An arginine on one helix of the target sits amid a varied surface, with acidic residues along its own helix, leucines and tyrosines nearby, and a loop carrying a phenylalanine to one side. The target is a DUF2508 domain-containing protein from Eubacteriales, possibly just one domain of it, and the binder is an antibody Fv. Every structure and every effect on binding described here is computed, not measured.

Target sequence: MLKKLLNRPTGYETRAISFRREYAELTDRLETIRTNFDNVSDESVIDALIYEENAVLCRLSALYRKARESGIRLEFPDEFSIK

Starting Fv: VH: QVQLQESGPGLVKPSETLSLTCTVSGGSIRGGSAAWGWIRQPPGKGLEWIGSIRASGSTNYNPSLKSRVTISVDTSKNQFSLKMNSMTAADTAVYYCARGQPFVGFFNPDEQPLYFDYWGQGTLVTVSS VL: QSALTQPPSVSGAPGQRVAISCTGSSANIGGGNAVHWYQQLPRTAPKLLIYGSSRRYSGVPDRFSGSQSGTSASLVITGLQPEDEADYFCQSYDSSLSAQVFGTGTKVTVL

Predicted complex (target, then binder):
């Protein structure tokens, strides 16, 4: 119990981890949607992809705004600075 | 694969109007939320965004150039165009068309942060008498 | 002057690491706008490498990586190859200029 409490991430660290996870999920989704645009010609499928793309972009904008309001810096450390 | 190709005259006289067309093939201008852009590069120098247009006809212009720039789109021909009035020697540059994709940032109807994932090969425009 | 400033040149031997900085302001990178990176080989059009500050575009080798902190961004090339010799540009949106803005450009030389 004490060891768990001493190793517990801070509120900033927890929000930063959550931010990076959601960012990765949304950007993966955005990449998939945009790849599908390049490979589809069906008009109704195109229209559906437009709605999905707009939803992901809105969520990304909300994520960035929430991080700014919470004092979480928009930082993406490169792989070498971590290792 | 989406391809973009610029076309138009390579030589323009001072004070005249530049007119360029970008033809899109292997994809549709209507596809997605793209903003179709014009970007120029003076020889040996950096890149300057001129403006962009969505399939709807909605435009965003670099305010430093807005007074003499018009961008238009013809979705039936899968083309978009640039007109730039009052050309001078300072406007000599390679002109690129490019597909801009929205990405996160500050959003309002008059601002759209973009990245450019497909580019034409560029066309040199020289302003000389 | 330019809203995004880059060093004019950097160099490295094959296999080494080079880093290219892109220095902005609160009107662009510091305001929460993403940074994108382009490679321009001699006499060719720019080619997208990194979008969203850290996301590699399709087909870009994993030796290219991007990061952003504060009002600045960085492109890192590891395992430098002769074909990486090119000009590199950062790009973002600037709210005070109401424009897409490109960095001043960096020539990477492979020794």
């Amino acid at each position: 119990m004490l060891k768990k409490l001493l190793n517990r991430p801070t509120g900033y660290e927890t929000r930063a981890i959550s931010f990076r996870r959601e960012y990765a999920e949304l950007t993966d989704r955005l990449e998939t949607i945009r790849t599908n645009f390049d490979n589809v010609s069906d008009e109704s499928v195109i229209d559906a992809l437009i709605y999905e793309e707009n939803a992901v972009l809105c969520r990304l904008s909300a994520l960035y705004r929430k991080a700014r309001e919470s004092g979480i810096r928009l930082e993406f450390p490169d792989e070498f600075s971590i290792k | 694969q989406v391809q973009l190709q610029e076309s138009g005259p390579g030589l323009v006289k001072p004070s005249e109007t530049l007119s360029l067309t970008c033809t899109v093939s292997g994809g549709s201008i209507r596809g997605g939320s793209a903003a179709w852009g014009w970007i120029r590069q003076p020889p040996g120098k950096g890149l300057e965004w001129i403006g962009s247009i969505r399939a709807s006809g909605s435009t965003n212009y670099n305010p430093s150039l807005k007074s003499r720039v018009t961008i238009s789109v013809d979705t039936s021909k899968n083309q978009f165009s640039l007109k730039m009035n009052s050309m001078t020697a300072a406007d000599t540059a390679v002109y690129y068309c490019a597909r801009g994709q929205p990405f996160v940032g500050f959003f309002n109807p008059d601002e759209q942060p973009l990245y450019f994932d497909y580019w034409g090969q560029g066309t040199l425009v020289t302003v000389s008498s | 002057q330019s809203a995004l400033t880059q060093p004019p040149s950097v160099s490295g031997a094959p296999g080494q690491r080079v880093a290219i900085s892109c220095t902005g302001s609160s009107a662009n990178i510091g305001g929460g706008n993403a940074v994108h990176w382009y490679q321009q080989l001699p006499r060719t059009a720019p080619k997208l490498l990194i979008y969203g500050s850290s996301r590699r575009y399709s087909g870009v080798p994993d030796r290219f990586s991007g990061s952003q902190s504060g009002t600045s961004a960085s492109l890192v090339i590891t395992g430098l190859q002769p074909e990486d010799e090119a000009d590199y540009f950062c790009q973002s949106y600037d709210s005070s200029l109401s424009a897409q803005v490109f960095g001043t450009g960096t020539k990477v030389t492979v020794l």

Numbering runs sequentially along each chain. Binder residues are marked heavy or light, and unmarked residues belong to the target. Each round alters the template, meaning the best design so far.

## Round 1: heavy 99 and 115

We begin in CDR-H3 with heavy R99K + heavy Y115I. Heavy R99 forms a salt bridge with D38, and heavy Y115 hydrogen-bonds to R34. The pair likely makes the Fv a much looser binder than the template.

The variant cannot be placed reliably on the target. Isoleucine has no hydroxyl to offer R34, and lysine keeps the charge but not arginine's geometry, so either could be responsible.

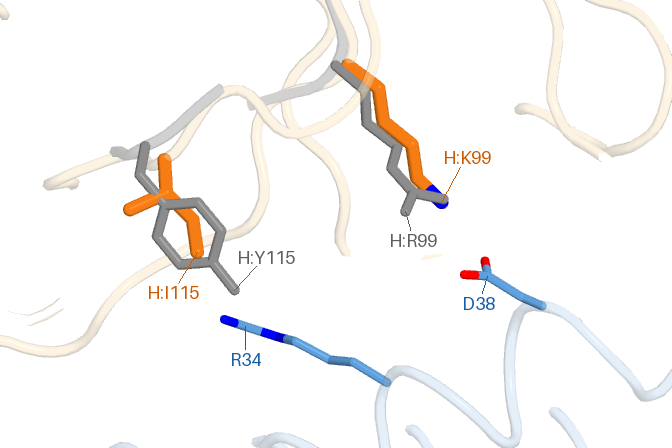
Heavy R99K + heavy Y115I laid onto the template's pose near R34 and D38, with old side chains gray, new ones orange and target residues blue. Throughout, dashed lines are the polar contacts of just the one model drawn; a bond that most other predictions lack is treated as absent in the text.

## Round 2: heavy 32, light 51 and 57

Next comes heavy G32S + light Y51W + light Y57H. Heavy G32 grazes F37, I50 and E53, light Y51 grazes E31, and light Y57 has no lasting contact. This variant is predicted to be strongly affinity-enhancing and becomes the template.

The pose shifts, and light W51, a framework residue, lies against T27 and L30, while the other new residues make no persistent contact. Heavy F103 gains L60 and Y64, and heavy R30 gains a salt bridge to E43. The broad indole plausibly covers the helix better than tyrosine, though the three changes cannot be separated.

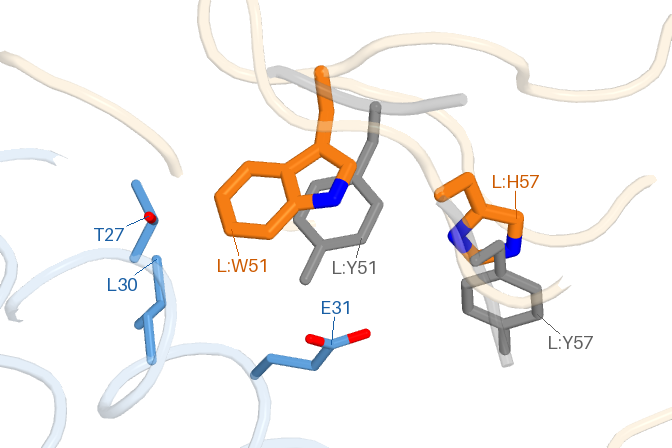
Light Y51W + light Y57H, shown with T27, L30 and E31.

## Round 3: heavy 33 and 107, light 55

The changes are heavy S33R + heavy F107I + light R55G. Heavy S33 hydrogen-bonds to E53, and heavy F107 rests on N54 and C58. Light R55 hydrogen-bonds to Y23 and T27 and forms salt bridges with D28 and E31. With these changes, the Fv is expected to bind far worse.

No dependable pose emerges. Glycine leaves the acidic patch without its side-chain partner, and arginine may be too long for the space beside E53.

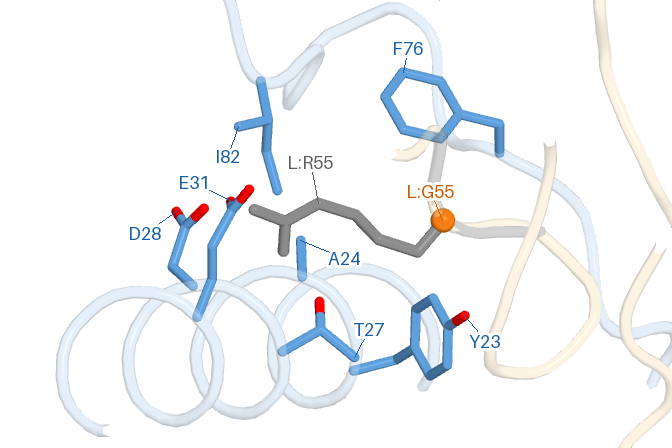
Light R55G laid onto the template's pose, with Y23, T27, D28 and E31 among the residues drawn.

## Round 4: heavy 103, light 34

In heavy F103W + light A34R, both side chains grow. Heavy F103 nestles against L30, L60 and Y64, and light A34 against Y64. The result is likely a much looser binder.

The Fv moves, leaving heavy W103 without a stable partner and light R34 against F76. The heavy chain also loses contacts with E43, C58 and S61. There is probably too little room around Y64 for this much bulk.

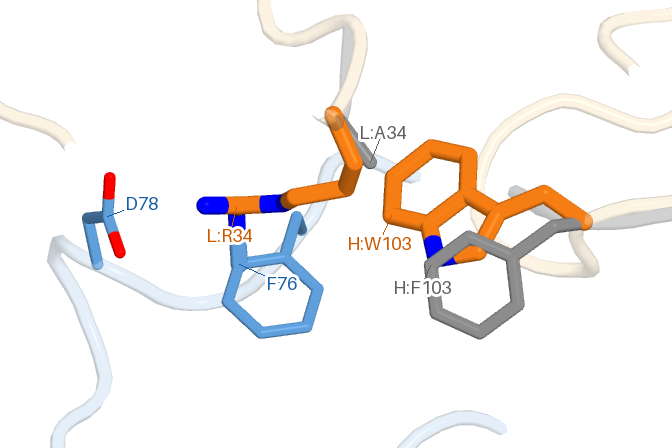
Heavy F103W + light A34R near F76 and D78, with the old binder laid onto the new pose.

## Round 5: heavy 31, 99 and 115

Here we have heavy G31A + heavy R99K + heavy Y115K. Heavy G31 brushes F37 and I46, while heavy R99 and heavy Y115 hold D38 and R34. The variant is computed to be strongly affinity-lowering.

The pose is a different one. Heavy A31 additionally brushes I50, heavy K99 still pairs with D38, and heavy K115 pairs with E31 instead of bonding to R34. Like charges may push that lysine away from R34, and its new salt bridge does not appear to compensate.

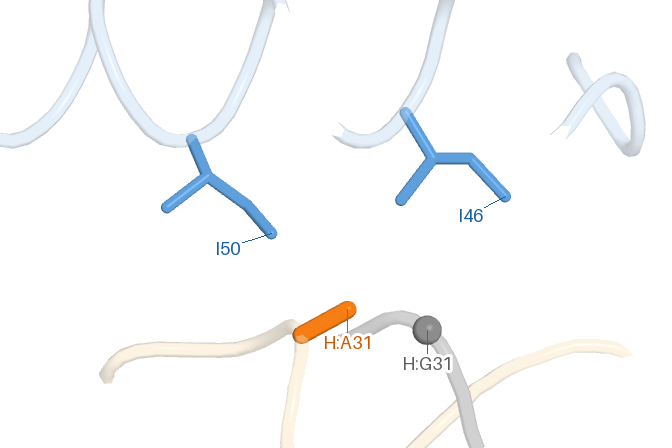
Heavy G31A, shown with I46 and I50.

## Round 6: heavy 115, light 56

Heavy Y115E + light R56G replaces the tyrosine bonded to R34 and an arginine lying against F76. If these changes are made, the Fv is predicted to bind worse.

Heavy E115 does form a salt bridge with R34, and light G56 just reaches E31. In the shifted pose light Q68 gains a backbone hydrogen bond with F76, but heavy F103 leaves L60 and Y64, and heavy R30 leaves E43. The lost contacts may outweigh the new charge pair.

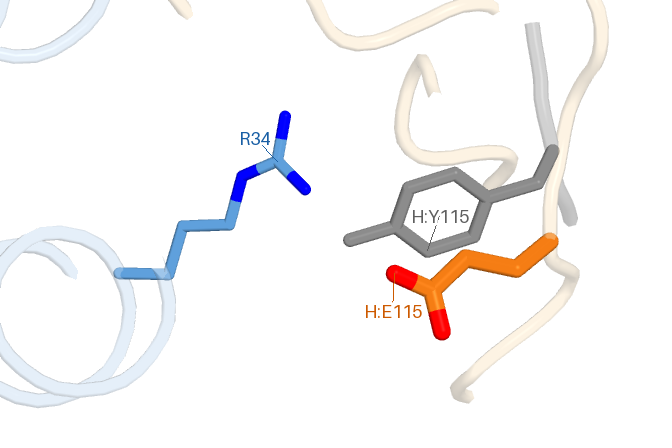
Heavy Y115E, shown with R34.

## Round 7: heavy 103 and 107, light 30

The combination is heavy F103I + heavy F107L + light G30I. Heavy F103 covers L30, L60 and Y64, heavy F107 covers N54 and C58, and light G30 skims R68. This likely gives a looser binder.

After a shift in pose, heavy I103 only skims Y23, L57 and L60, and the other new side chains find no regular partner. The links to E43 and from light G52 to Y23 disappear. Smaller aliphatic side chains seem unable to fill the space that the rings occupy.

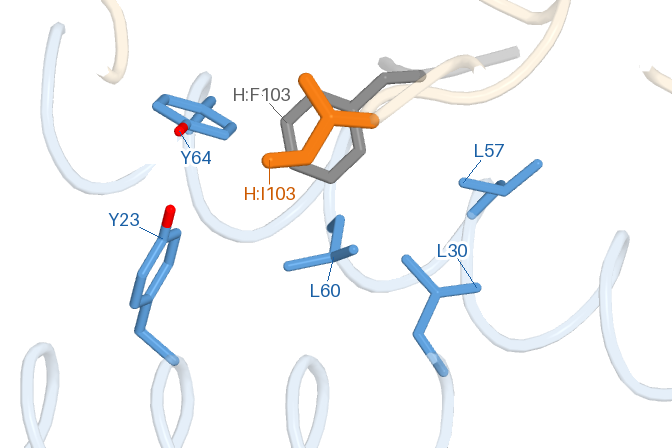
Heavy F103I, shown with Y23, L30, L57, L60 and Y64.

## Round 8: heavy 99 and 115

Heavy R99E + heavy Y115F again alters the partners of D38 and R34. The prediction marks this variant as sharply affinity-lowering.

Its placement is uncertain, but the chemistry suggests why: glutamate would face the like-charged D38, and phenylalanine lacks the hydroxyl for R34.

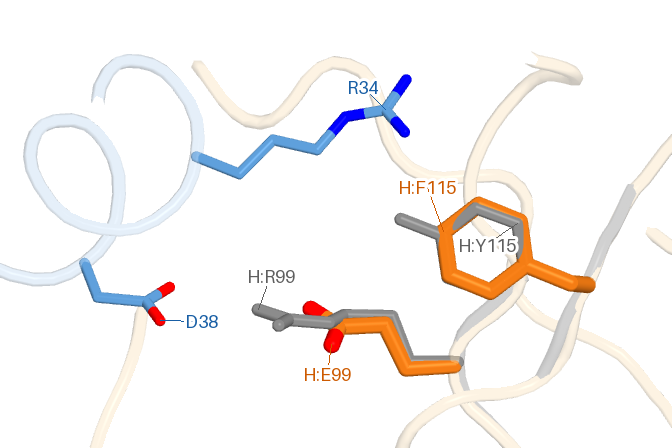
Heavy R99E + heavy Y115F laid onto the template's pose near R34 and D38.

## Round 9: heavy 102, light 53

Now comes heavy P102F + light S53F. The backbone of heavy P102 hydrogen-bonds to R34, and light S53 lightly contacts Y23 and Y64. With both changes, modelled binding is far worse.

Locally it looks attractive. Heavy F102 keeps the backbone bond and adds L57, light F53 meets Y23, Y64 and F76, and light G31 bonds to R68. But the pose shifts, pulling heavy F103 off L30 and L60 and light W51 off T27. The new rings probably gain their contacts at the expense of better ones.

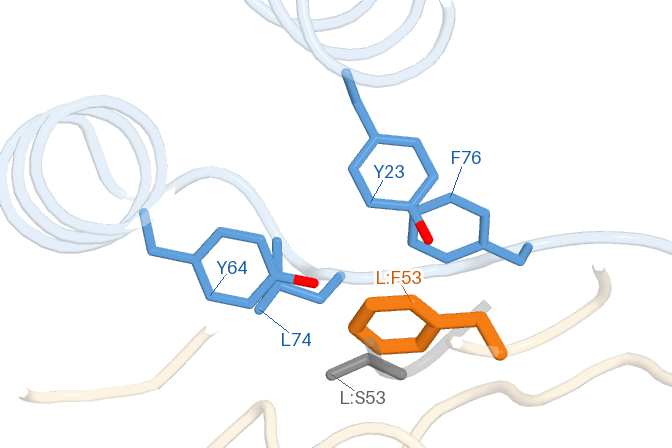
Light S53F, shown with Y23, Y64, L74 and F76.

## Round 10: heavy 103, 106 and 107

Heavy F103Y + heavy F106P + heavy F107A replaces three CDR-H3 phenylalanines. The first sits on L30, L60 and Y64, the second on N54 and L57, and the third on N54 and C58. The outcome is likely a looser binder.

The pose shifts. Heavy Y103 hydrogen-bonds to Y23, heavy P106 lies against Y64 with its backbone bonded to R68, and heavy A107 grazes R68. Light G30 gains a bond to R73, while bonds to E43 and S61 and from light G52 to Y23 go. Giving up so much nonpolar packing is a plausible cost, though no single change can be blamed.

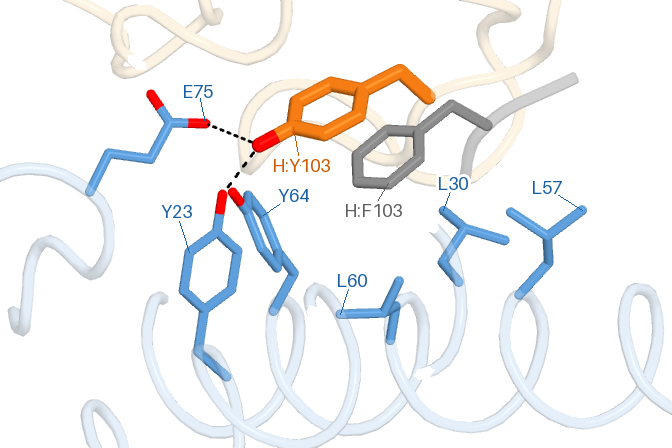
Heavy F103Y, shown with Y23, L30, L57, L60, Y64 and E75.

## Round 11: heavy 33 and 99, light 51

Heavy S33I + heavy R99Y + light W51F alters the hydrogen bond to E53, the salt bridge to D38 and the ring over T27 and L30. The variant is predicted to be strongly affinity-lowering.

No convincing complex forms. Presumably E53 misses its donor and D38 its countercharge, while the smaller ring would cover less surface.

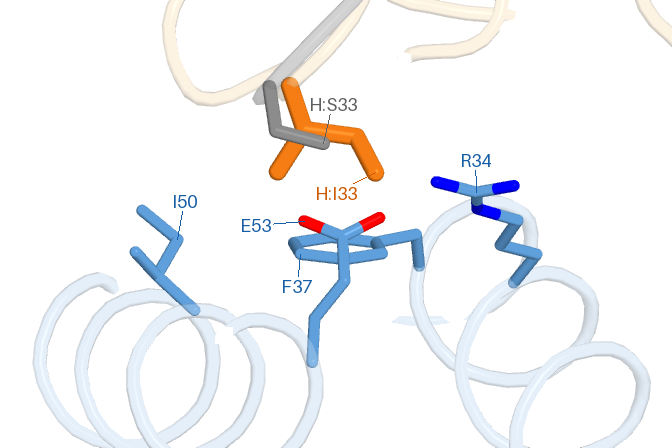
Heavy S33I laid onto the template's pose near R34, F37, I50 and E53.

## Round 12: heavy 101, light 52 and 54

The changes are heavy Q101K + light G52L + light S54K. Heavy Q101 lies along R34, and the light G52 backbone bonds to Y23 and Y64. Light S54 bonds to Y23 and touches E75 and F76. So altered, the Fv is expected to bind far worse.

The pose is unresolved. Larger side chains may keep the CDR-L2 backbone from approaching Y23, and a lysine beside R34 invites repulsion.

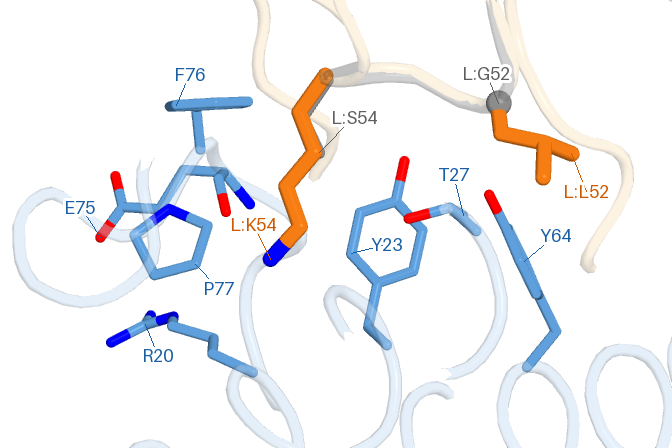
Light G52L + light S54K laid onto the template's pose, with Y23, Y64, E75 and F76 among the residues drawn.

## Round 13: heavy 30 and 102

Heavy R30Y + heavy P102K replaces the salt-bridge partner of E43 and the proline whose backbone bonds to R34. Together they likely make a much looser binder.

The Fv finds no trustworthy position. Besides losing a charge pair, it trades a ring that restrains CDR-H3 for a flexible cation near R34, which may unsettle the loop.

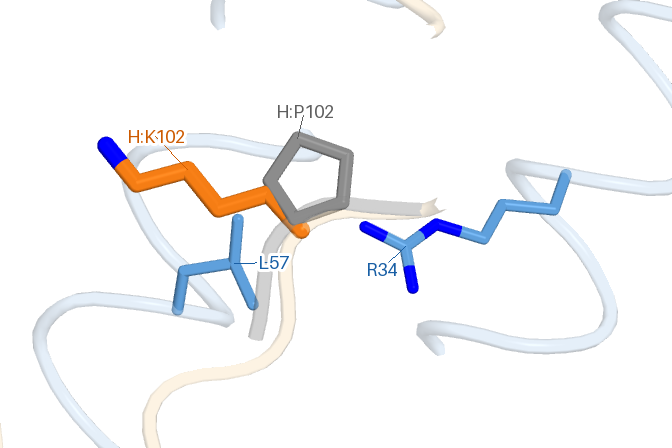
Heavy P102K laid onto the template's pose near R34 and L57.

## Round 14: heavy 102, light 30 and 32

In heavy P102R + light G30D + light G32D, the same proline changes along with two CDR-L1 glycines. Both glycines brush R68, and light G32 also brushes Y64. This variant is computed to be heavily affinity-lowering.

Aspartates near R68 sound reasonable, yet no reliable pose results. The loops may depend on the backbone shapes that proline and glycine allow.

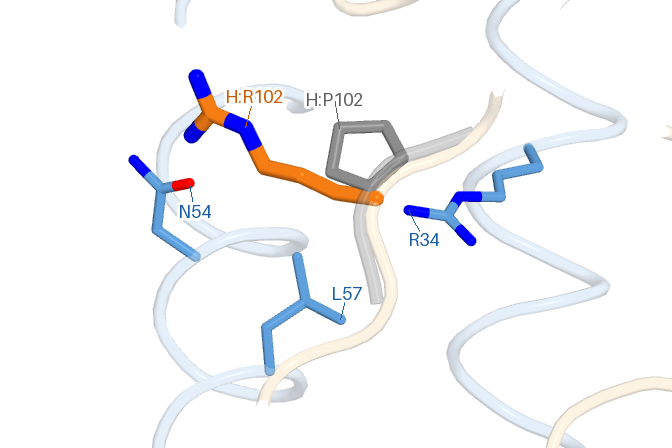
Heavy P102R laid onto the template's pose near R34, N54 and L57.

## Round 15: heavy 102, light 55

Heavy P102I + light R55G changes the proline bonded to R34 and the arginine spanning Y23, T27, D28 and E31. If both are replaced, predicted binding is far worse.

Again the placement is doubtful. Aromatic, basic and aliphatic replacements for the proline have all fared badly, which points to its ring, although each came with other changes. Stripping the side chain from light 55 could also explain this result.

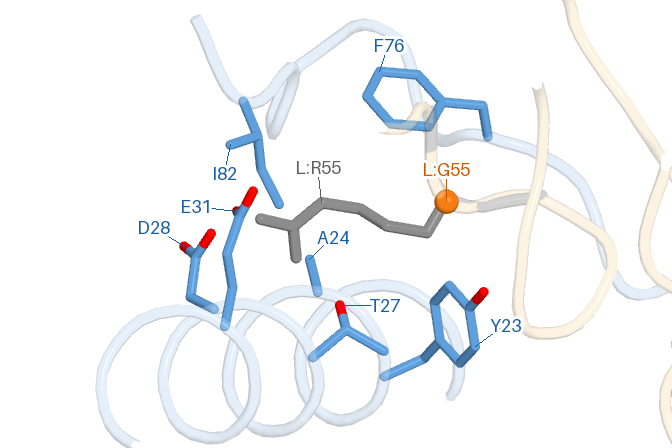
Light R55G laid onto the template's pose, with T27, D28 and E31 among the residues drawn.

## Round 16: heavy 33, light 56

Heavy S33N + light R56N replaces the serine bonded to E53 and the arginine against F76. The pair likely makes a tighter binder and becomes the template.

Heavy N33 lies against E53 and hydrogen-bonds to both E53 and N54, while light N56 only grazes E31 and K83. The pose shifts, so light Q68 gains its backbone bond with F76, while heavy R30 loses E43 and heavy F103 loses L60. Asparagine probably suits heavy 33 because it reaches further than serine while staying compact and polar, unlike the bulky arginine or nonpolar isoleucine.

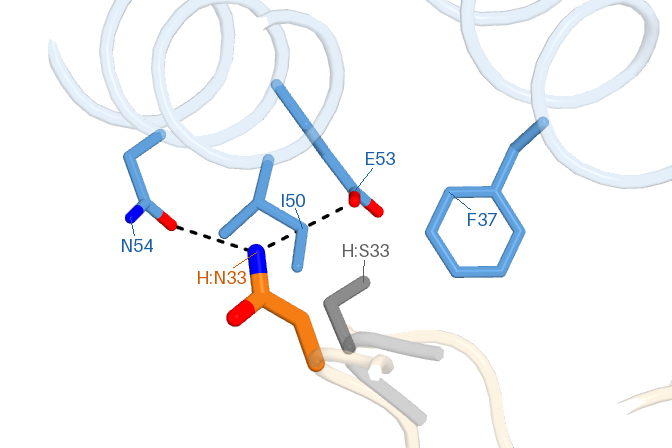
Heavy S33N, shown with F37, I50, E53 and N54.

## Round 17: heavy 106, light 55 and 56

The changes are heavy F106P + light R55H + light N56R. In this template heavy F106 rests on R68, and light N56 grazes E31 and K83. Light R55 bonds to A24 and T27 and forms salt bridges with D28 and E31. The variant is predicted to be affinity-enhancing and is carried forward.

The heavy P106 backbone bonds to R68, and light R56 just reaches E31. Light H55 lies against T27, D28 and E31, hydrogen-bonding to both acids. Heavy N33 gains I50, heavy V104 gains L57, and light W51 gains a hydrogen bond to E31. Light 55 thus seems to need a hydrogen-bonding side chain more than a full charge. The proline also appeared in round 10, but here both neighbouring phenylalanines remain, which may explain the difference.

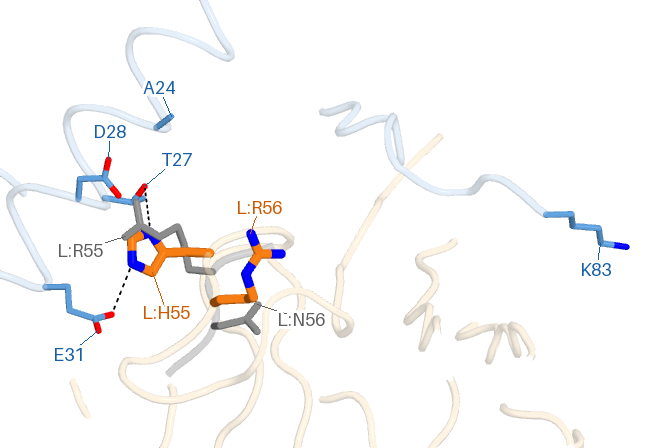
Light R55H + light N56R, shown with A24, T27, D28, E31 and K83.

## The resulting Fv

The best design is that of round 17, with a confidently modelled interface and far better predicted binding than the start. It carries heavy G32S + heavy S33N + heavy F106P + light Y51W + light R55H + light Y57H, with light 56 back at its original arginine.

Final sequence: VH: QVQLQESGPGLVKPSETLSLTCTVSGGSIRGSNAAWGWIRQPPGKGLEWIGSIRASGSTNYNPSLKSRVTISVDTSKNQFSLKMNSMTAADTAVYYCARGQPFVGPFNPDEQPLYFDYWGQGTLVTVSS VL: QSALTQPPSVSGAPGQRVAISCTGSSANIGGGNAVHWYQQLPRTAPKLLIWGSSHRHSGVPDRFSGSQSGTSASLVITGLQPEDEADYFCQSYDSSLSAQVFGTGTKVTVL

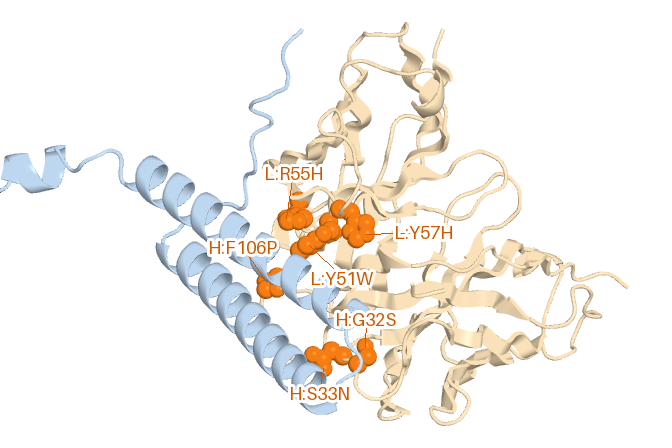
The whole final complex, with the target pale blue, the binder pale orange and side chains that differ from the start as orange spheres.

## What this target wants

Since every round combines changes, the preferences at single positions are inferences. Around R34 and D38, the predictions favor an intact CDR-H3 arrangement of heavy R99, Q101, P102 and Y115. On the nonpolar surface spanning Y23, L30, L57, L60 and Y64, they favor phenylalanine at heavy 103, with heavy V104 alongside. Proline at heavy 106 fits near R68 when heavy F103 and F107 are kept.

For the acidic patches, the predictions favor compact hydrogen-bond donors: asparagine at heavy 33 for E53 and N54, and histidine at light 55 for D28 and E31, where arginine also serves. Tryptophan at light 51 covers T27 and L30 and bonds to E31. Small residues at light 52 to 54 keep CDR-L2 close to Y23 and F76, and the light Q68 backbone pairs with F76.

The predictions disfavor extra bulk near Y23 and Y64, new positive charge beside R34, an acid facing D38, glycine at light 55 and loss of the proline at heavy 102. A new ring contact or salt bridge is no assurance of better predicted binding when it moves the Fv off the contacts it already has.